How does a protein loop get a grip on a surface where charged and greasy side chains lie side by side? That was the problem posed by this site on dephospho-CoA kinase, where helices, strands and loops brought together carboxylates, lysines and isoleucines. The binder was a nanobody, numbered here sequentially along its chain, as is the target. Every structure and binding outcome you will meet was computed, and none was measured.

The target: MIIIGITGTLGAGKGTIVNLLKEKGFLHYSARDFIVETIEKEGLEVNRDSMTLIGNRLREEHSPSYIIESLYHRAKESGKNSIIESVRNPKEVEFLRQKEDFLLIAVDADIKIRYQRILQRKSSTDNVSFETFKQNEEREMQSNDVNAQNLKACIEKADIVVDNSGTIEDLKQKIEEIWKIIIKK

The starting nanobody, our initial lead: QVQLQESGGGLVQAGGSLRLSCAASERTSKFGLMGWFRQGPGKEREFAAAIARRRGRTYYADSVKGRFTISRDNDKNTVYLQMNSLKPDDTAVYYCAAALVAYVRRPYLELSMSYWGQGTQVTVSS

Here is the predicted structure of the unmutated complex.
């Protein structure tokens, strides 16, 4: 049994990689879905405010890695190859690396490609310009924002870096390459 | 079809230098990782050097560190291995290799190449 952690930059296409791995029989454990489950158990409406409130509360009441630890235990109980998505801070990586057969994949793409994908996901015209998007990302890289610094550190700890700047066929070939390494074990 | 073609091998005296080239049939930006492996007489093929696409990070086996330098020229779709201070123990067939993704930690770095060249002989005489 192998656990794949997924991390990466905004707009890099993590969801597409998750879907390709699911075609290989991987189960998918999502941090978002875990938070949604907690919100619904408490009888609250799922929205941005409740996602933030419940996510922050779970981490504060337990630990910064609590959500990822909980997903890991579900994956281990299933006994099947599993994806944990998204790993976002170095404490989550530290926890998962203490486990056997863990692989951290960071997904990235050229900034122009990421921008175009973000535009395509939205149903409205309230999108920022490319220059604003670029400036916002550069400002976050220079900021003391704990979340941005944690994500950067997490990405730098990856075992595999997948560039998703190309076509879906290019990405499929990259996933096949990774899969061959996994099944050799 | 990805093809990798090595050149620049040959005979050199100990202490000398050689520069190996690896021309790729596709743009080198396709590959997350490119590198060089070598196989000496009676030995198994071993990792020598690699260069990642992202930020151009380089990796070296301890046996060649400080003497070998890997580099990439994206305009020429070529990866180079500059070998200085050559020793008889460096005698080997040198293989260019590539992977689609950047495997940036051991053991994945050494196990993961999907494309291989035919090899070029380097012989270092005493």
């Amino acid at each position: 049994m192998i656990i794949i952690g997924i991390t990466g930059t905004l707009g890099a296409g993590k969801g597409t990689i998750v879907n390709l791995l699911k075609e290989k029989g991987f189960l998918h454990y999502s941090a978002r879905d875990f938070i949604v489950e907690t919100i619904e158990k408490e009888g609250l409406e799922v929205n941005r405010d409740s996602m933030t409130l419940i996510g922050n509360r779970l981490r504060e009441e337990h630990s910064p890695s609590y959500i990822i630890e909980s997903l890991y235990h579900r994956a281990k109980e299933s006994g099947k190859n599993s994806i944990i998505e998204s790993v976002r801070n170095p404490k989550e990586v530290e926890f998962l690396r203490q486990k056997e057969d863990f692989l951290l994949i960071a997904v990235d793409a050229d900034i122009k490609i990421r921008y175009q994908r973000i535009l395509q996901r939205k149903s409205s015209t309230d999108n920022v310009s490319f220059e604003t998007f670029k400036q916002n990302e550069e400002r976050e890289m220079q900021s003391n924002d704990v979340n941005a610094q944690n994500l950067k550190a997490c990405i730098e700890k990856a075992d595999i870096v997948v560039d998703n700047s190309g076509t879906i066929e290019d990405l499929k070939q990259k996933i096949e390459e990774i899969w061959k390494i996994i099944i050799k074990k | 079809q990805v093809q990798l073609q090595e050149s620049g091998g040959g005979l050199v005296q100990a202490g000398g230098s050689l520069r190996l080239s690896c021309a790729a049939s596709e743009r080198t930006s396709k590959f997350g990782l490119m590198g060089w492996f070598r196989q000496g007489p009676g030995k198994e093929r071993e990792f020598a050097a690699a260069i990642a696409r992202r930020r151009g990070r380089t990796y070296y086996a301890d046996s060649v560190k400080g003497r070998f330098t890997i580099s990439r020229d994206n305009d020429k779709n070529t990866v180079y291995l500059q070998m200085n201070s050559l020793k008889p123990d460096d005698t080997a067939v040198y293989y260019c290799a590539a992977a689609l993704v950047a495997y940036v930690r051991r053991p994945y770095l050494e196990l993961s190449m999907s494309y291989w060249g035919q090899g070029t002989q380097v012989t270092v005489s005493s």

We began with p.Leu100Asp in the nanobody's CDR3. The leucine lay against the target's Gln173, Lys174 and Glu177, with a backbone hydrogen bond to that glutamate. Relative to the current lead, the mutation seemed to strongly disfavor the predicted complex. No reliable pose emerged, and it was dropped. A carboxylate beside Glu177, in place of a nonpolar surface, was probably a poor match.

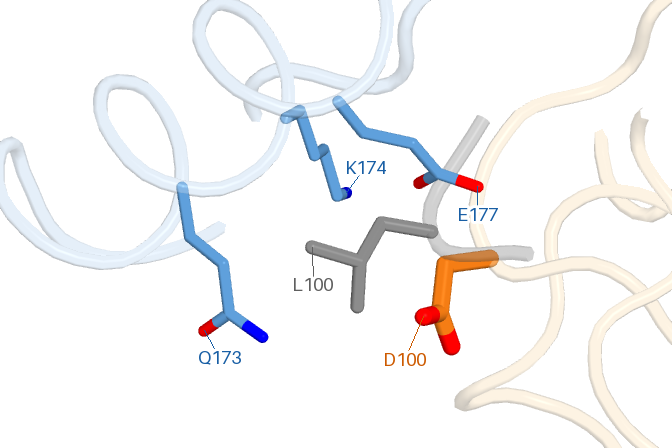
Here is p.Leu100Asp by the target's Gln173, Lys174 and Glu177, with the old side chain gray, the new one orange and target residues blue. In every panel, a dashed line is a polar contact in that particular model; only those that persist from model to model count as bonds in the text.

Next came p.Arg105Leu, also in CDR3. This arginine formed a salt bridge with the target's Asp159, while sitting near the like charge of its Arg97. Predicted affinity after the mutation was sharply reduced. The variant could not be placed with confidence and was discarded. Presumably the salt bridge was worth more than any relief from repulsion.

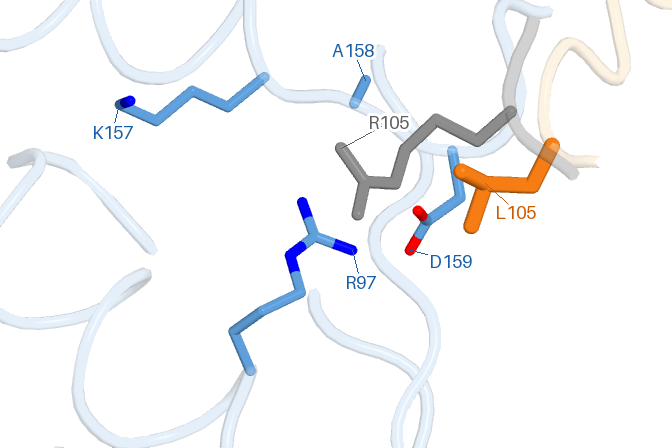
This is p.Arg105Leu near the target's Arg97 and Asp159.

In CDR2, Arg55 made a salt bridge with the target's Glu156. Consider p.Arg55Asp, which reversed that charge and tended to improve predicted binding. The aspartate had no lasting contact with the target, so the contacts did not explain the gain. This variant became the current lead.

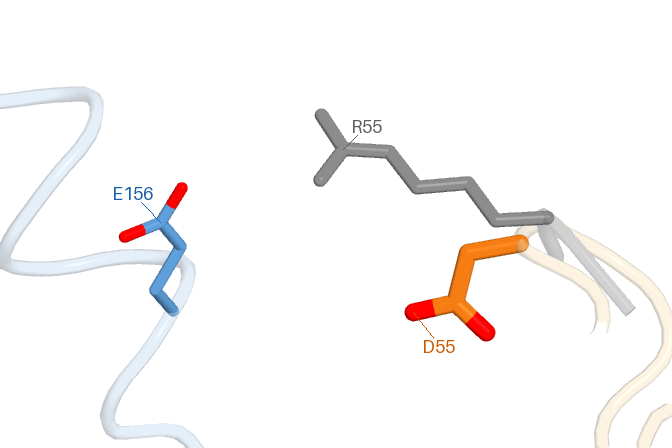
This is p.Arg55Asp with the target's Glu156.

The following step combined p.Arg53Met, p.Leu100Val and p.Leu111Phe. Arg53, in CDR2, paired with the target's Asp163; in CDR3, Leu100 lay on the helix bearing the target's Glu177, and Leu111 grazed its Lys184. With these included, the binder was expected to underperform the current lead, which stayed. Met53 made no stable contact, and Phe111 only brushed the target's Ile181. Val100 kept the leucine's neighbors, but hydrogen bonds to Glu177 vanished from binder positions 100, 101 and 103. That loosening may have mattered, though no single mutation could be blamed.

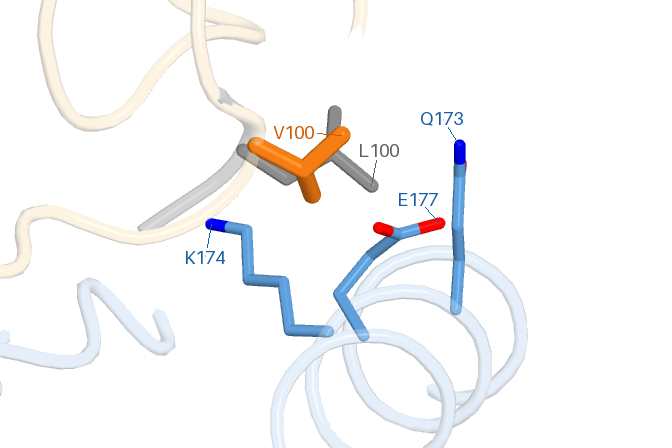
This is p.Leu100Val against the target's Gln173, Lys174 and Glu177.

Then we came to p.Val104Arg. The CDR3 valine rested on the target's Asp159, the two joined backbone to backbone. The prediction flagged a possible affinity gain, and this became the current lead. Arg104 kept that backbone bond, lay against the target's Val161, and hydrogen-bonded to the backbone of its Ile155, Glu156 and Ala158. The binder's Arg57 also engaged Glu156. Where a helix ends, carbonyls are often left without partners, and a guanidinium group can serve several at once, which likely accounted for the gain.

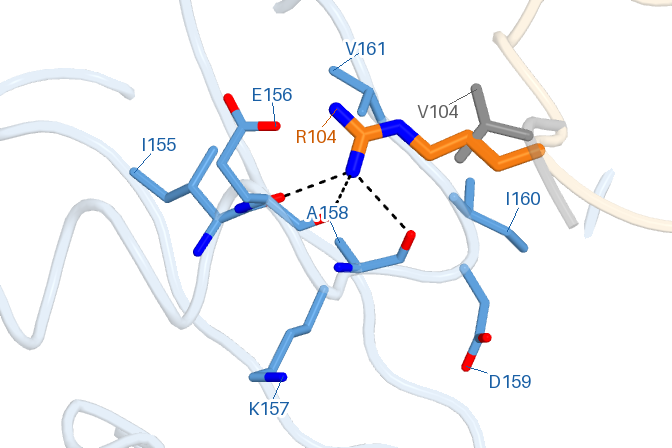
This is p.Val104Arg beside the target's stretch from Ile155 to Val161.

Another step brought together p.Ala102Leu, p.Arg105Phe and p.Ser112His, all in CDR3. Ala102 shared a backbone bond with the target's Val161, Arg105 paired with its Asp159, and Ser112 skimmed its Glu177 and Ile181. Relative to the current lead, the trio seemed to heavily disfavor the modelled complex, and it was set aside. Leu102 added contact with Val161, His112 hardly reached Glu177, and Phe105 touched Asp159 without a salt bridge. The binder's Arg57 also let go of the target's Glu156. Losing the bridge at 105 fitted the earlier leucine result, but the causes could not be separated.

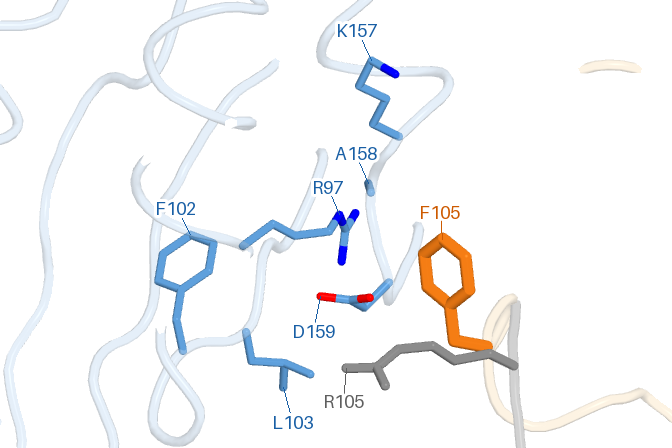
This is p.Arg105Phe near the target's Arg97 and Asp159.

Back in CDR2 we had p.Arg53Trp, at an arginine that had no persistent target contact in the current lead. Predicted affinity was essentially unchanged, and the lead stayed. The tryptophan found no partner either, suggesting that this position contributed little.

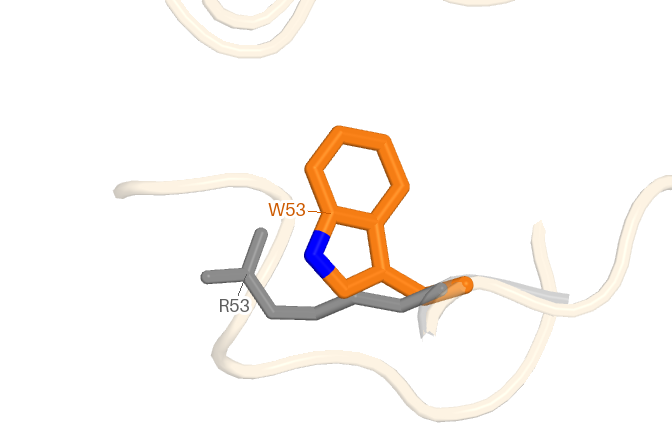
This is p.Arg53Trp, with no target residue near enough to draw.

Arg104, you will recall, bonded to the target's backbone at Ile155, Glu156, Ala158 and Asp159. Consider p.Arg104Lys, which kept the positive charge and tended to worsen predicted binding greatly. Lysine held on to Glu156 and Asp159 but lost Ile155 and Ala158. Charge alone was apparently insufficient, since a compact ammonium group cannot span acceptors as a broad, flat guanidinium can. The arginine was retained.

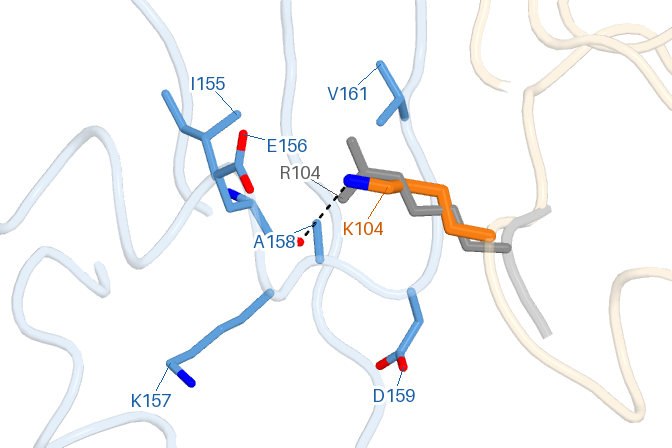
This is p.Arg104Lys near the target's Ile155, Glu156, Ala158 and Asp159.

Now take p.Val101Tyr, p.Arg104Met and p.Arg105Lys together. Val101, in CDR3, nestled among the target's Ile160, Lys174 and Ile178, while the arginines held the region around its Asp159. So long as these were included, the binder was predicted to fall far short of the current lead, and they were not kept. The pose shifted: Tyr101 went to the target's Asp163 and Asp170, Met104 to its Ile178 and Ile181, and Lys105 to the backbone that Arg104 had held. Perhaps the loop slid to accommodate the tyrosine or bury the methionine; this step could not say.

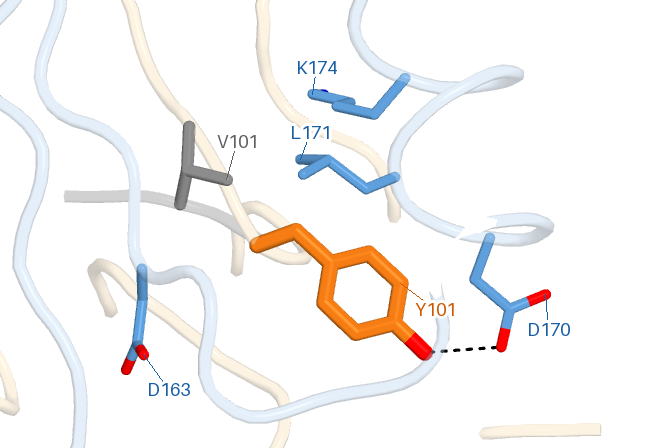
This is p.Val101Tyr near the target's Asp163, Asp170 and Lys174, with the old binder laid onto the new pose.

The mutation p.Ala102Trp enlarged a residue whose contact was its backbone bond to the target's Val161. The prediction raised a flag for possible affinity loss, so alanine stayed. Tryptophan kept the bond and leaned on Val161, but the binder's Leu100 and Val101 lost their backbone bonds to the target's Glu177. Leu100 had lost the same bond in the variant carrying Leu102, so bulk here may have pried the loop from the helix.

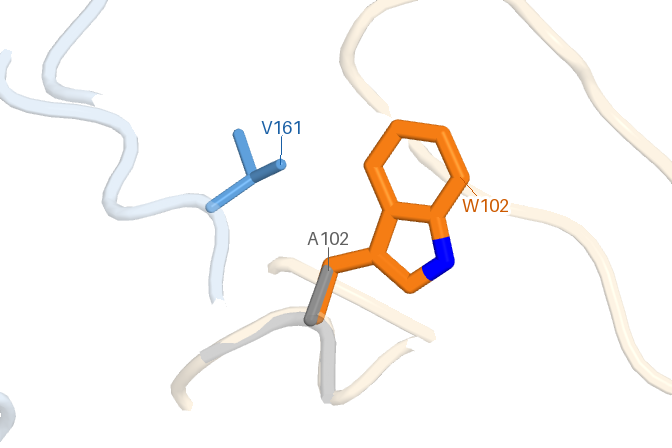
This is p.Ala102Trp beside the target's Val161.

With p.Arg104Asn, a short neutral amide replaced the arginine that reached the target's backbone at Ile155, Glu156 and Ala158. Compared with the current lead, it appeared to disfavor the computed complex markedly, and it was dropped. Of those partners, asparagine kept only Ala158, although the backbone link to Asp159 survived. The binder's Arg54 also lost contacts. Asparagine could donate hydrogen bonds but probably lacked the reach.

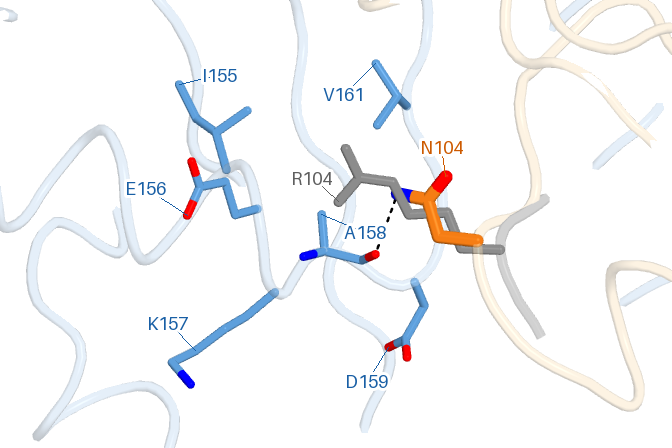
This is p.Arg104Asn near the target's Ile155, Glu156, Ala158 and Asp159.

We then had p.Leu100Lys, where leucine lay across the target's Gln173, Lys174 and Glu177. Affinity, as modelled, was reduced, and leucine stayed. Lysine preserved those contacts and the backbone bond, yet formed no salt bridge with Glu177. The contacts gave no clear explanation, but with aspartate also faring poorly, the spot seemed to prefer a nonpolar side chain to either charge.

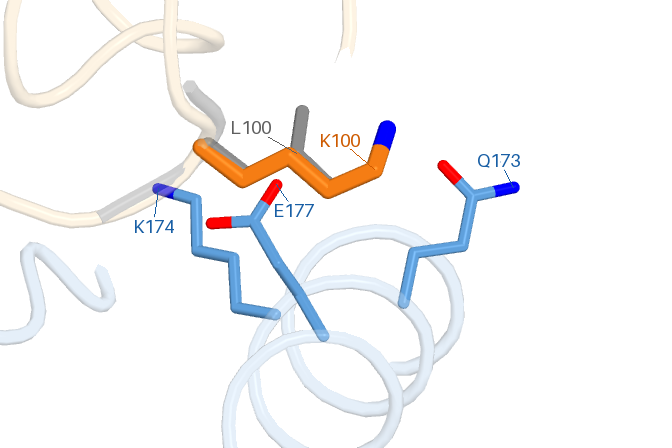
This is p.Leu100Lys against the target's Gln173, Lys174 and Glu177.

Consider next p.Tyr103Asn, p.Pro107Glu and p.Ser112Leu in CDR3. Tyr103 touched the target's Ile160 and hydrogen-bonded to its Glu177, Pro107 had no regular partner, and Ser112 skimmed Glu177 and Ile181. Together they tended to improve predicted binding, and all were carried into the current lead. Asn103 only grazed the target and Glu107 stayed clear, but Leu112 settled onto Glu177 and Ile181, while the binder's Leu111 came against the target's Lys180 and Ile181. Better nonpolar cover of that helix was a plausible reason, though no mutation was tested alone.

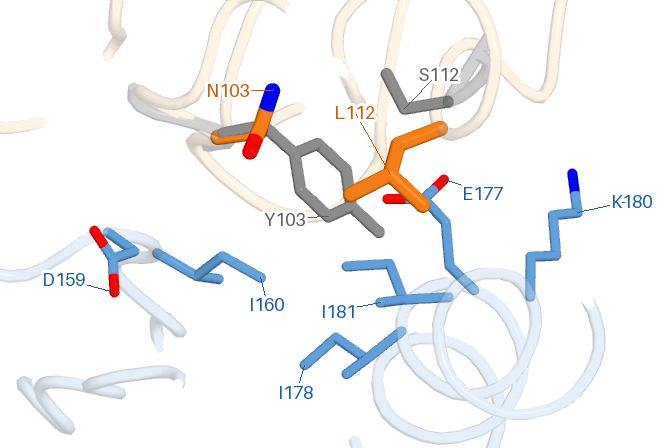
These are p.Tyr103Asn and p.Ser112Leu near the target's Asp159, Ile160, Glu177 and Ile181.

Another CDR3 step joined p.Leu100His, p.Arg105Tyr and p.Tyr108Ile. Leu100 lay by the target's Glu177, Arg105 paired with its Asp159, and Tyr108 rested on its Ile181 while hydrogen-bonding to its Lys185. As long as this set was present, the binder was expected to trail the current lead by a wide margin. No dependable pose was found, and the set was discarded. Disturbing several anchors at once was probably too much, with each one's share unknown.

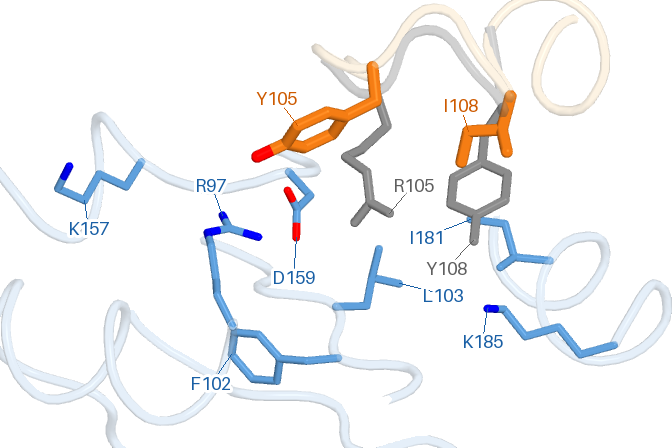
These are p.Arg105Tyr and p.Tyr108Ile near the target's Asp159, Ile181 and Lys185, with the variant laid onto the earlier design's pose.

On its own, p.Tyr108Met replaced that tyrosine's ring on the target's Ile181 and its hydroxyl by the target's Lys185. It was flagged for a possible loss of predicted affinity, and tyrosine stayed. Methionine touched the target's Leu103 and Ile181 but made no bond to Lys185. Nonpolar contact alone apparently could not replace a rigid ring with a polar tip.

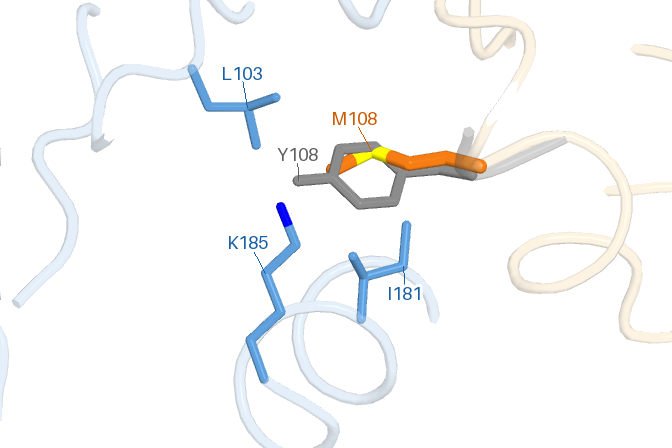
This is p.Tyr108Met among the target's Leu103, Ile181 and Lys185.

In CDR2, p.Arg54Ile replaced an arginine that formed salt bridges with the target's Asp108, Asp110 and Asp163 and bonded to the backbone of its Ala109. Relative to the current lead, it seemed to leave the predicted complex about as favorable, and it was not adopted. Isoleucine merely brushed the target's Asp108 and Val161. Those salt bridges may have gained little more than it cost to strip their water away.

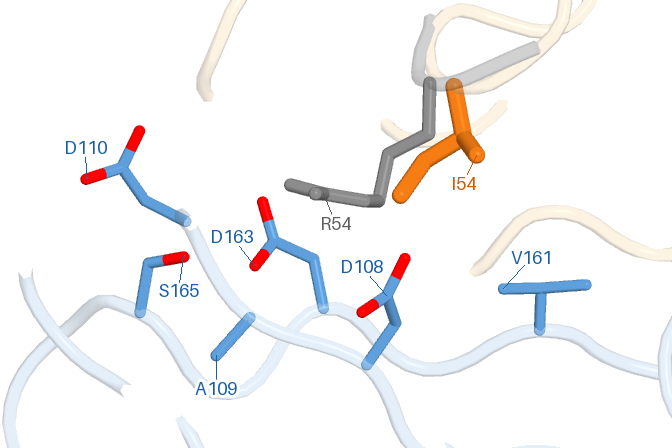
This is p.Arg54Ile near the target's Asp108, Asp110, Val161 and Asp163.

The best design overall therefore carried p.Arg55Asp, p.Tyr103Asn, p.Val104Arg, p.Pro107Glu and p.Ser112Leu. It was predicted to bind far better than the starting nanobody, with a confidently modelled interface.

Its sequence: QVQLQESGGGLVQAGGSLRLSCAASERTSKFGLMGWFRQGPGKEREFAAAIARRDGRTYYADSVKGRFTISRDNDKNTVYLQMNSLKPDDTAVYYCAAALVANRRREYLELLMSYWGQGTQVTVSS

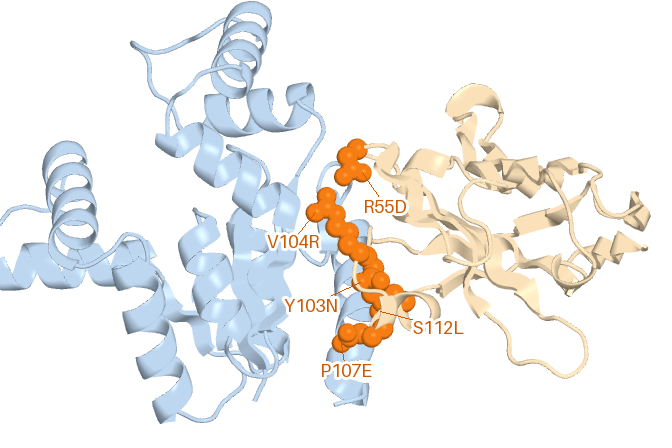
Here is the whole final complex, with the target pale blue, the binder pale orange and the side chains that differ from the start as orange spheres.

So what did this target want? The predictions favored a binder whose CDR3 carried the interface, pairing backbone to backbone with the target's Asp159 and Val161. They favored arginine at binder position 104, to reach the backbone from the target's Ile155 to Ala158, and at 105, to pair with Asp159. Along the target's Gln173 to Lys185, they favored leucine at binder position 100 and tyrosine at 108. Valine at 101 and leucines at 111 and 112 added nonpolar contact, though none was tested singly. CDR2 was more forgiving, accepting replacements at 53 and 54 and doing better with aspartate than arginine at 55. What the predictions advised against was charge at binder position 100, bulk at 102, loss of the salt bridge at 105 or the tyrosine at 108, and any of the substitutes tried for Arg104, even lysine.